# An antibody against copper resistance protein C

A lone arginine stands among the lysines on one face of copper resistance protein C from Alteromonadales. That face is our target, and the binder is an antibody Fv. Every structure here is computed, and every verdict on binding is a prediction rather than a measurement.

Target sequence: MKTLIKFLTVISIAFSSAAFAHVHLEKSVPADNAMLMKAPEKLALAFSKEVRVVKITLKNKNGEKIKFGFKPTKEASTEFTWKLPKLTPANYVVDVTFLGKDGHKMKKSFGFMVH

Starting Fv: VH: QVQLVQSGAEVKKPGSSVKVSCKASGGTFSGYAIGWVRQAPGQGLEWVGSVLPVSGTANYARKFQGRVTITADKSSNIAYMELTSLRFEDTAVYYCARLTVIDLGDIYVIDNGEIKVWGQGTTVTVSS VL: QSALTQPPSASGSPGQSVTISCTGTYNDVGYLSDVSWYQQHAGKVPKLMIFENSERPSGVPDRFSGSKSGNTASLTVSGLQAEDEADYYCSSYDDYLRALVFGGGTKLTVL

The two are predicted to dock like this:
């Protein structure tokens, strides 16, 4: 499929379709590398296509996992929001696992700081 | 503390079949996938396939497609791996394993695939 | 399809550090999925040493550490002890194949 698409026009079309079909995280709140003066009240994600979010891990820099009532999403959507508990000042890393319509599982990480 | 207890060693002739059992003790298969990993003498670990006891859905490594059947009885907490048309190269220790799944309601996905709980292994010897 | 390549052997003297690599050989999306590491002594059941690239299960000494960068995961054993002599396997779940993939294994010798 991928490397087999050396054939002219048909393969170029198939290659182009595969390359642009990938889902990615477009936007997060907090934004990646954000430096926040107060603890964020929510975690929000926006994706380029409909996904289901299957896992989120929120950790501070010491590796402590912060629970916030996440449950895998039952419906596909491009946008999601969760309420966060009161976060203490620290650096945080968010690891997101999401599922595209094709059943492909993907992962993305981003971080933010609370002052 | 859950343990996975497997059936005893088997000696089989080429062309025959073997069925290995794996029972959860001190726990359940609920919320998990049951996988099978084999290891030929002096060789590495090799994935055979898995089953989701909740749905009965199984997935098999391509090498074993058509020769392996993996099933589970969630009420008894017993999973089975049956391998048919046995060859000399099927001689191995067969391990069962418990893998975490994520329940999305309509589908189940294996999380990261780490194996925290292994069965003790079942030696299958294919000999004429 | 995904494959994981490990060196067939590694060695070190007591007290030294040894790093074992695990590299994906096929990748459609530009990175290796989360990696686990198993230790197996001869004739024994494999034991999970690292999961989620760098997490240690309870009871695993902190001299075992893991990391991942791009398509390569690493297991580092520091303060090497005789009991660390074993085979080490990396693994990762291939979601396209719906199968767990293992590296070929690395025999670690303590000199």

H: and L: mark the binder's heavy and light chains, numbered sequentially along each; unprefixed residues belong to the target. Each variant is built on the incumbent, the best design so far, and compared with it.

## The CDR3 loops

Problem: H:D106 in CDR-H3 forms a salt bridge with that arginine, R52, while L:D95 in CDR-L3 lies against K105 and pairs with its charge. How does the H:D106P, L:D95L variant bind?

Solution: Far more weakly, the prediction says, with no reliable placement on the target. Neither new side chain can pair with a positive charge, but the blame can't be divided.

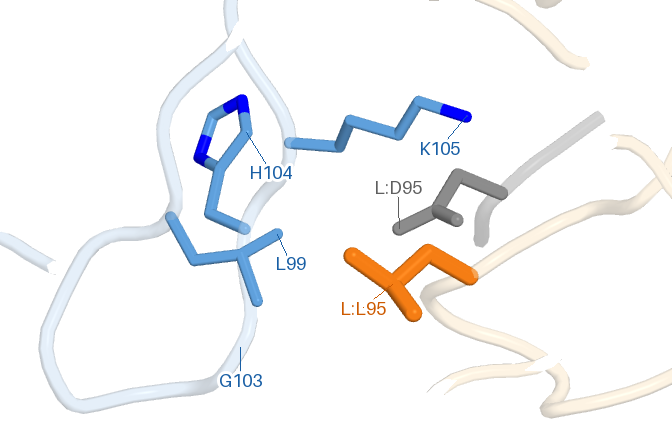
L:D95L near target H104 and K105, with the old side chain gray, the new one orange and target residues blue. In every panel, a dashed line is a polar contact in that particular model; the text counts only contacts that most of the models share.

Problem: How is binding affected when the same aspartates, partners of R52 and K105, become H:D106L and L:D95P?

Solution: Very negatively, in the model, which again finds no convincing pose. Lost charge or proline's rigid backbone could be responsible.

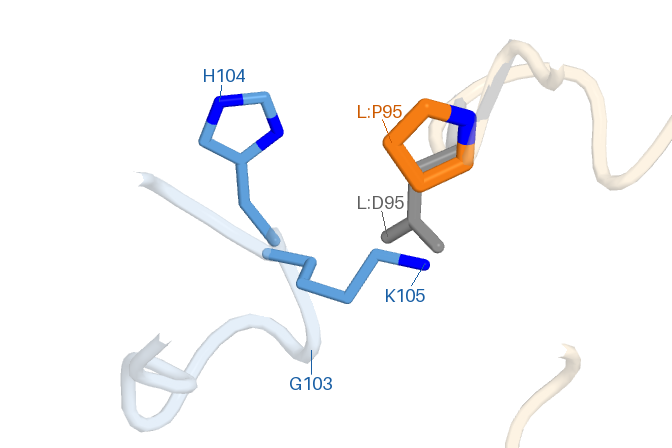
L:D95P laid onto the earlier pose, near H104 and K105.

Problem: H:I102 rests against the nonpolar V54 and P72. Does H:I102V disrupt association?

Solution: No, predicted association is promoted, and this variant becomes the incumbent. Valine keeps both contacts as the binder repositions. H:D103 gains a salt bridge to K74, H:D111 gains one to K105, and H:V109 meets V54. Shedding a methyl group probably lets the loop seat better.

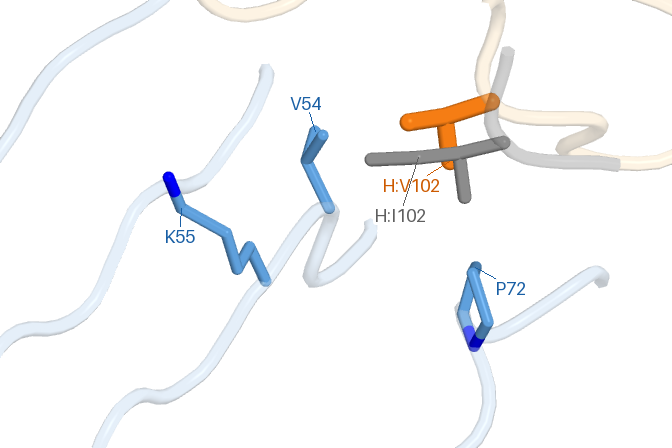
H:I102V beside V54, K55 and P72.

## CDR-L2 and its neighbours

Problem: L:S54 only grazes K59. Does L:S54D strengthen the binder's hold?

Solution: No, predicted binding stays roughly where it was, as does the incumbent. In an adjusted pose, the aspartate bridges to K59 and H:N112 hydrogen-bonds to K55, but L:E55 loses K59. The lysine seems merely to trade partners.

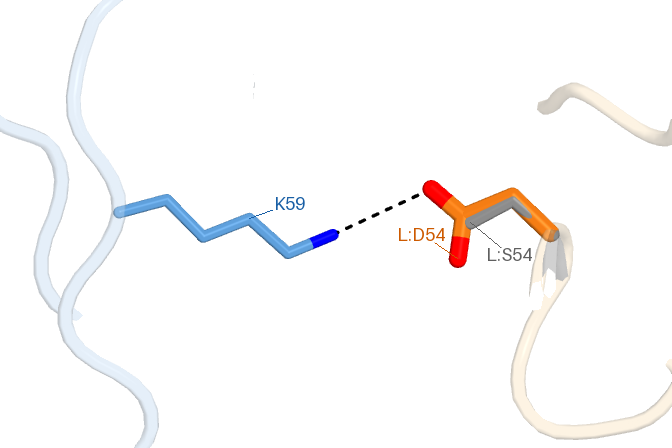
L:S54D and K59, with the old binder laid onto the new pose.

Problem: L:E52 pairs with K55 and K65, and L:Y96 in CDR-L3 brushes H104. Should L:E52N with L:Y96V go into affinity maturation?

Solution: No; the pair is predicted to undermine binding severely, leaving no trustworthy pose. Neutralizing an acid between lysines is a plausible cause, though losing the aromatic ring may also matter.

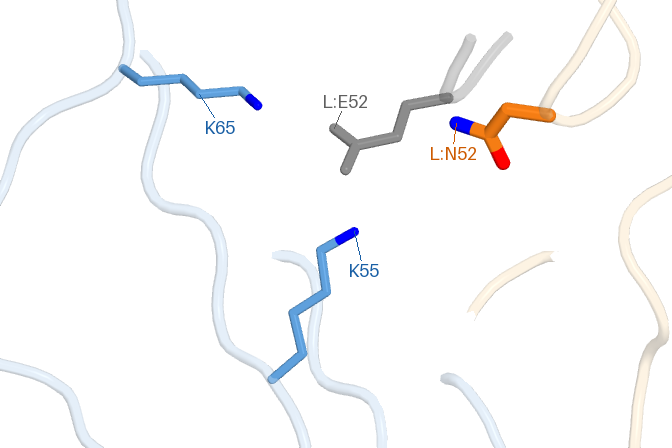
L:E52N near K55 and K65.

Problem: L:N53 has no lasting contact with the target. Does L:N53D help or hurt?

Solution: It hurts predicted binding. The aspartate finds no partner, the binder moves, and H:V109 loses V54 while H:D111 loses its salt bridge to K105. The effect appears indirect, and the local contacts don't explain it.

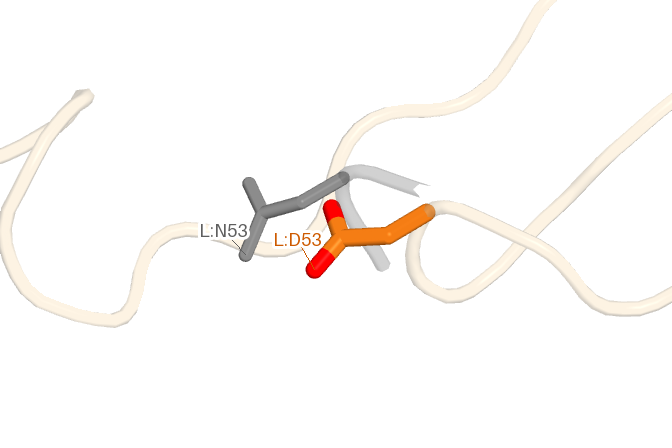
L:N53D, with no target residue close enough to draw.

## CDR-H3 around R52 and K74

Problem: H:D103 pairs with K74, which H:G105 just skims. How does the H:D103N, H:G105S variant bind?

Solution: Much more weakly, by prediction. Neither new residue engages the target steadily. In the altered pose H:V109 trades V54 for K105, H:V102 leaves P72, and H:D111 loses its K105 salt bridge. The loop may need the charge, glycine's flexibility, or both.

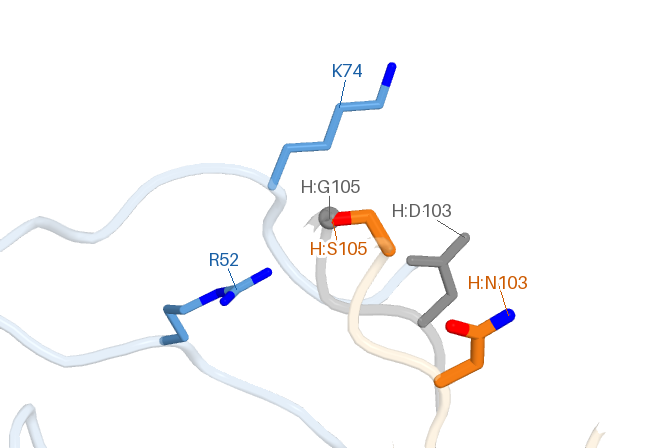
H:D103N and H:G105S near R52 and K74.

Problem: H:D106 bridges to R52, and L:S54 sits at the edge of K59. How is binding affected by H:D106G with L:S54D?

Solution: Positively, in the computation, and both replacements enter the new incumbent. Glycine makes no stable contact, but the binder resettles with H:I107 against R52 and a backbone hydrogen bond between H:D103 and K74. L:D54 again takes K59 from L:E55.

Since L:S54D alone changed little, glycine probably contributes, perhaps by freeing the loop, though it is never tested alone. The H:D106 salt bridge looks dispensable here.

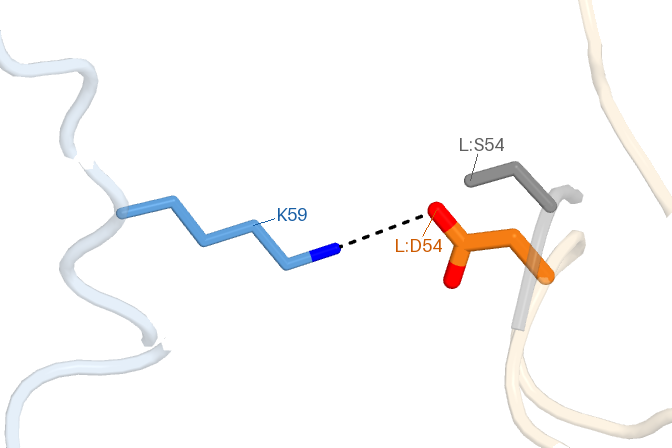
L:S54D beside K59.

Problem: H:L104 makes a backbone hydrogen bond to R52 and nestles among R52, V54, P72 and L99. Does H:L104V disrupt association?

Solution: Yes, predicted association is disrupted. Valine keeps the other contacts but misses L99, and neighbouring H:D103 lets go of K74. Leucine's reach probably helps position this stretch of the loop.

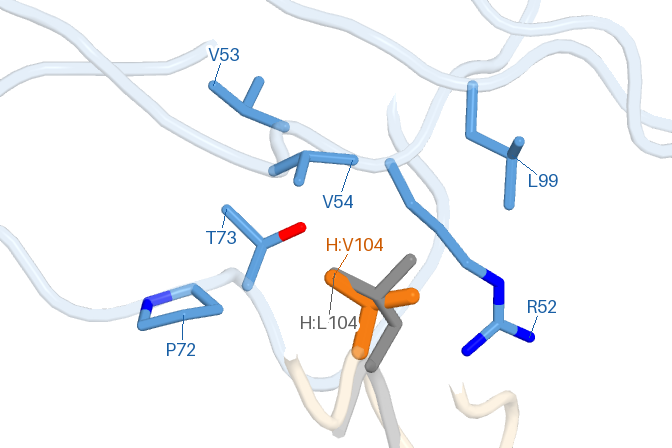
H:L104V among R52, V54, P72 and L99.

Problem: H:L104 occupies that largely nonpolar patch, and L:Y96 now leans on H104. Does H:L104E with L:Y96D strengthen the hold?

Solution: No, predicted binding gets far weaker, and no dependable pose emerges. Burying a carboxylate is usually costly, even on a positive face, but either replacement could be responsible.

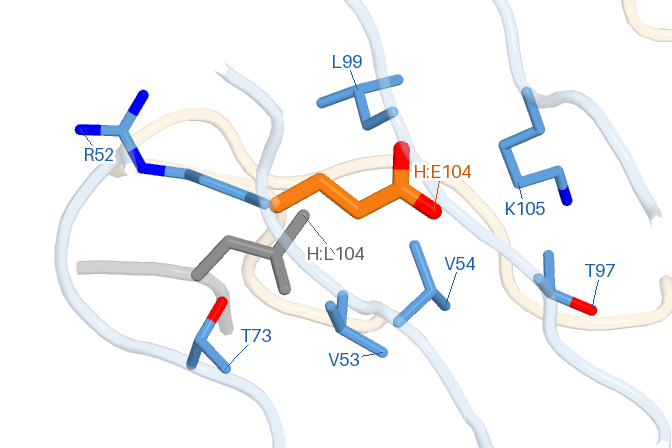
H:L104E laid onto the earlier pose, near R52, V54 and L99.

## The rim near K105 and K107

Problem: L:S33 in CDR-L1 makes no consistent target contact. Should L:S33D go into affinity maturation?

Solution: Optional; predicted binding seems unaffected, and the incumbent stays. The aspartate pairs with K107, but L:E52 loses K55 and L:D95 loses its K105 salt bridge, which may cancel the gain.

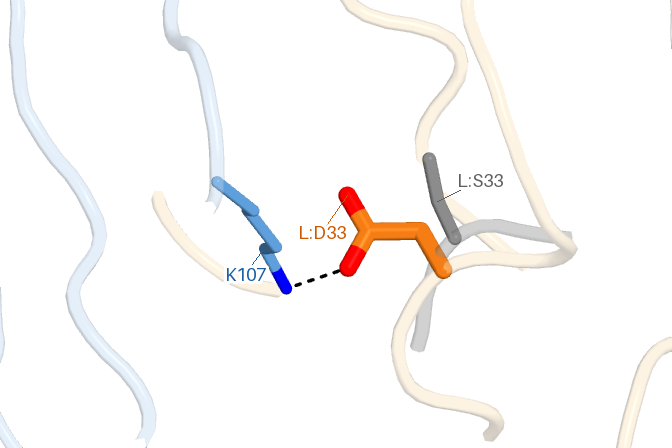
L:S33D beside K107.

Problem: Like L:S33, H:V54 in CDR-H2 has no regular partner on the target. Does H:V54A with L:S33D help or hurt?

Solution: Neither, the model says, so neither is kept. Alanine stays unengaged and L:D33 again reaches K107. This time the other bridges survive, suggesting that the extra one is simply worth little.

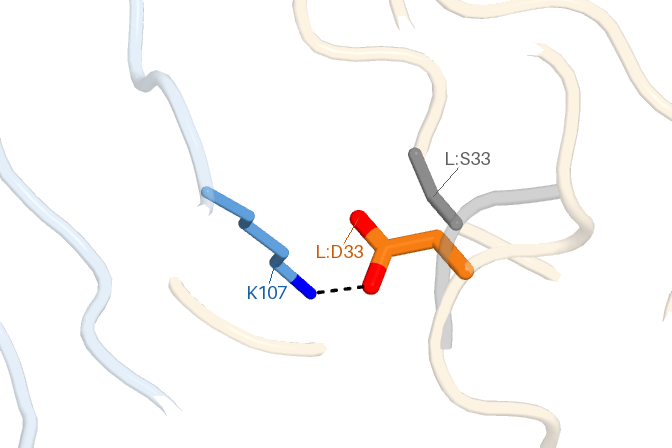
L:S33D and K107 in the double variant.

Problem: H:L104 touches R52, V54, P72 and L99, while L:S33 stands clear. How does the H:L104V, L:S33D variant bind?

Solution: Predicted binding is far weaker. L:D33 lies against K107 and pairs with it, but L99 slips from valine's reach, H:D103 releases K74, and H:V109 leaves V54. The added bridge apparently can't offset poorer packing; why the drop exceeds that of H:L104V alone is uncertain.

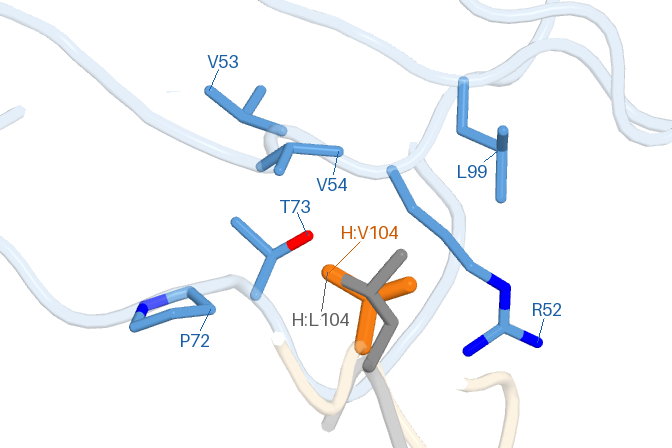
H:L104V near R52, V54, P72 and L99.

Problem: L:Y93 in CDR-L3 only brushes K105. How is binding affected by L:Y93W?

Solution: It isn't, really, in the prediction, and tyrosine stays. Tryptophan's contact is just as faint, so the larger ring seems to add no useful packing.

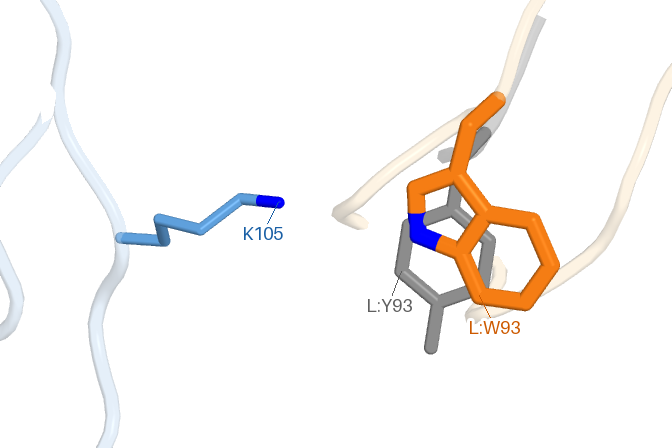
L:Y93W beside K105.

## The patch at V54 and P72

Problem: H:V102 sits against V54 and P72. Does H:V102Y disrupt association?

Solution: Yes, predicted association is heavily disrupted, with no credible pose. A phenol ring is probably too bulky for a spot that favors valine over isoleucine.

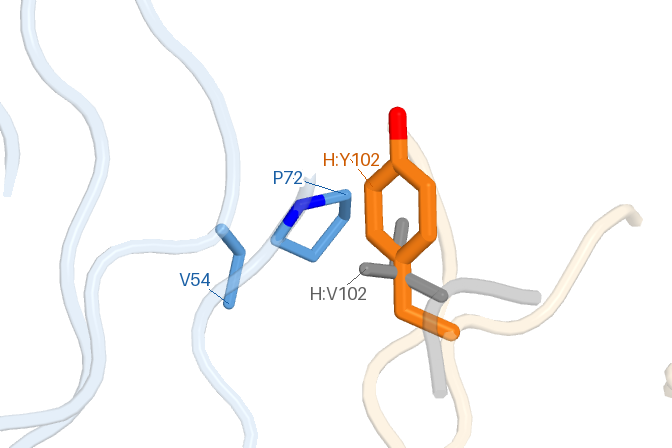
H:V102Y near V54 and P72.

Problem: Does H:V102M, replacing the same partner of V54 and P72, strengthen the hold?

Solution: No, computed binding gets much weaker, and the binder can't be placed reliably. Methionine is nonpolar but long and unbranched, so size and shape seem to count beyond hydrophobicity.

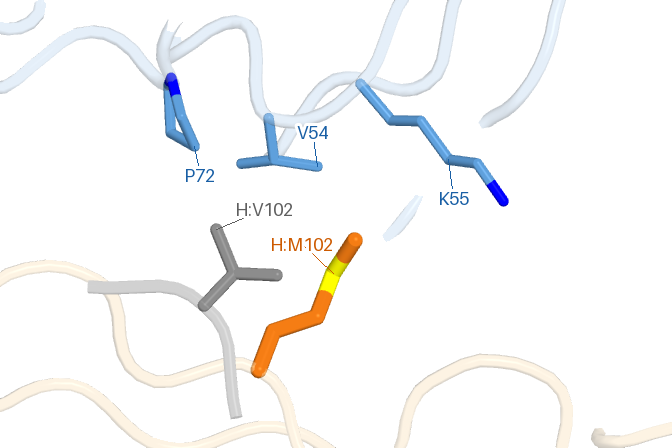
H:V102M near V54, K55 and P72.

Problem: H:L104 spans R52, V54, P72 and L99, and L:R98 in CDR-L3 hydrogen-bonds to the G103 backbone. Should H:L104V with L:R98F go into affinity maturation?

Solution: No; the pair is predicted to undermine binding badly. Phenylalanine rests on H104 but can't supply the hydrogen bond. Valine again misses L99, and H:D103 loses K74. The drop exceeds that of H:L104V alone, hinting that the arginine matters too.

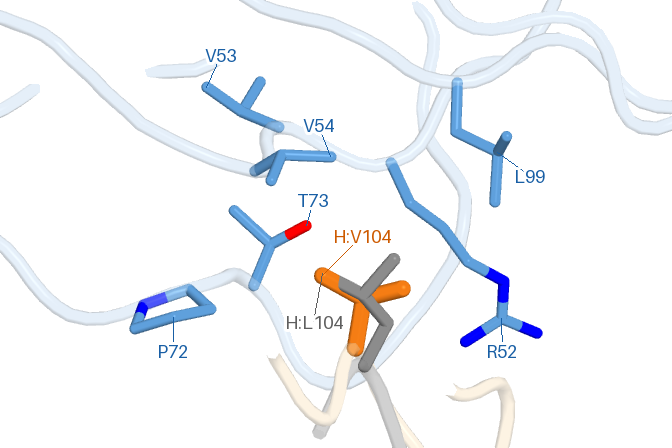
H:L104V with R52, V54, P72 and L99.

## What this target wants

The best design carries H:I102V, H:D106G and L:S54D. It is predicted to bind far better than the start, with moderate confidence in the modelled interface.

Final Fv: VH: QVQLVQSGAEVKKPGSSVKVSCKASGGTFSGYAIGWVRQAPGQGLEWVGSVLPVSGTANYARKFQGRVTITADKSSNIAYMELTSLRFEDTAVYYCARLTVVDLGGIYVIDNGEIKVWGQGTTVTVSS VL: QSALTQPPSASGSPGQSVTISCTGTYNDVGYLSDVSWYQQHAGKVPKLMIFENDERPSGVPDRFSGSKSGNTASLTVSGLQAEDEADYYCSSYDDYLRALVFGGGTKLTVL

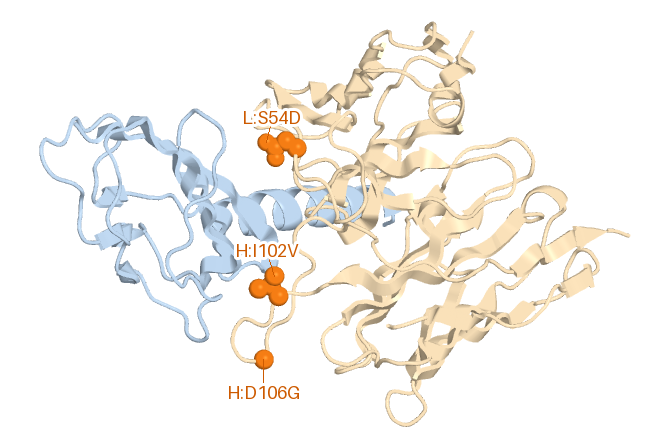
The final complex, with the target pale blue, the binder pale orange and side chains that differ from the start as orange spheres.

The predictions favor a closely fitted CDR-H3: small, branched H:V102 against V54 and P72, and H:L104 reaching L99 while its backbone bonds to R52. H:V109 and H:I107 extend the packing, and H:I110 and H:D111 make backbone hydrogen bonds with K105. Glycine suits H:106, at least alongside L:D54.

Around this core, the favored design meets lysines with acids: H:D103 at K74, H:D111 at K55 and K105, L:D34 at K55 and K107, L:E52 at K55 and K65, L:D54 at K59, and L:D95 at K105. It also keeps H:G105, L:Y96 against H104, and L:R98 at the G103 backbone. The evidence for these is less direct, since most are changed only in pairs or not at all.

The predictions argue against bulk at H:102, shortening H:L104, and adding acids indiscriminately. On this lysine-rich face, an extra salt bridge alone brings little predicted benefit, while both improvements come with a better-seated CDR-H3.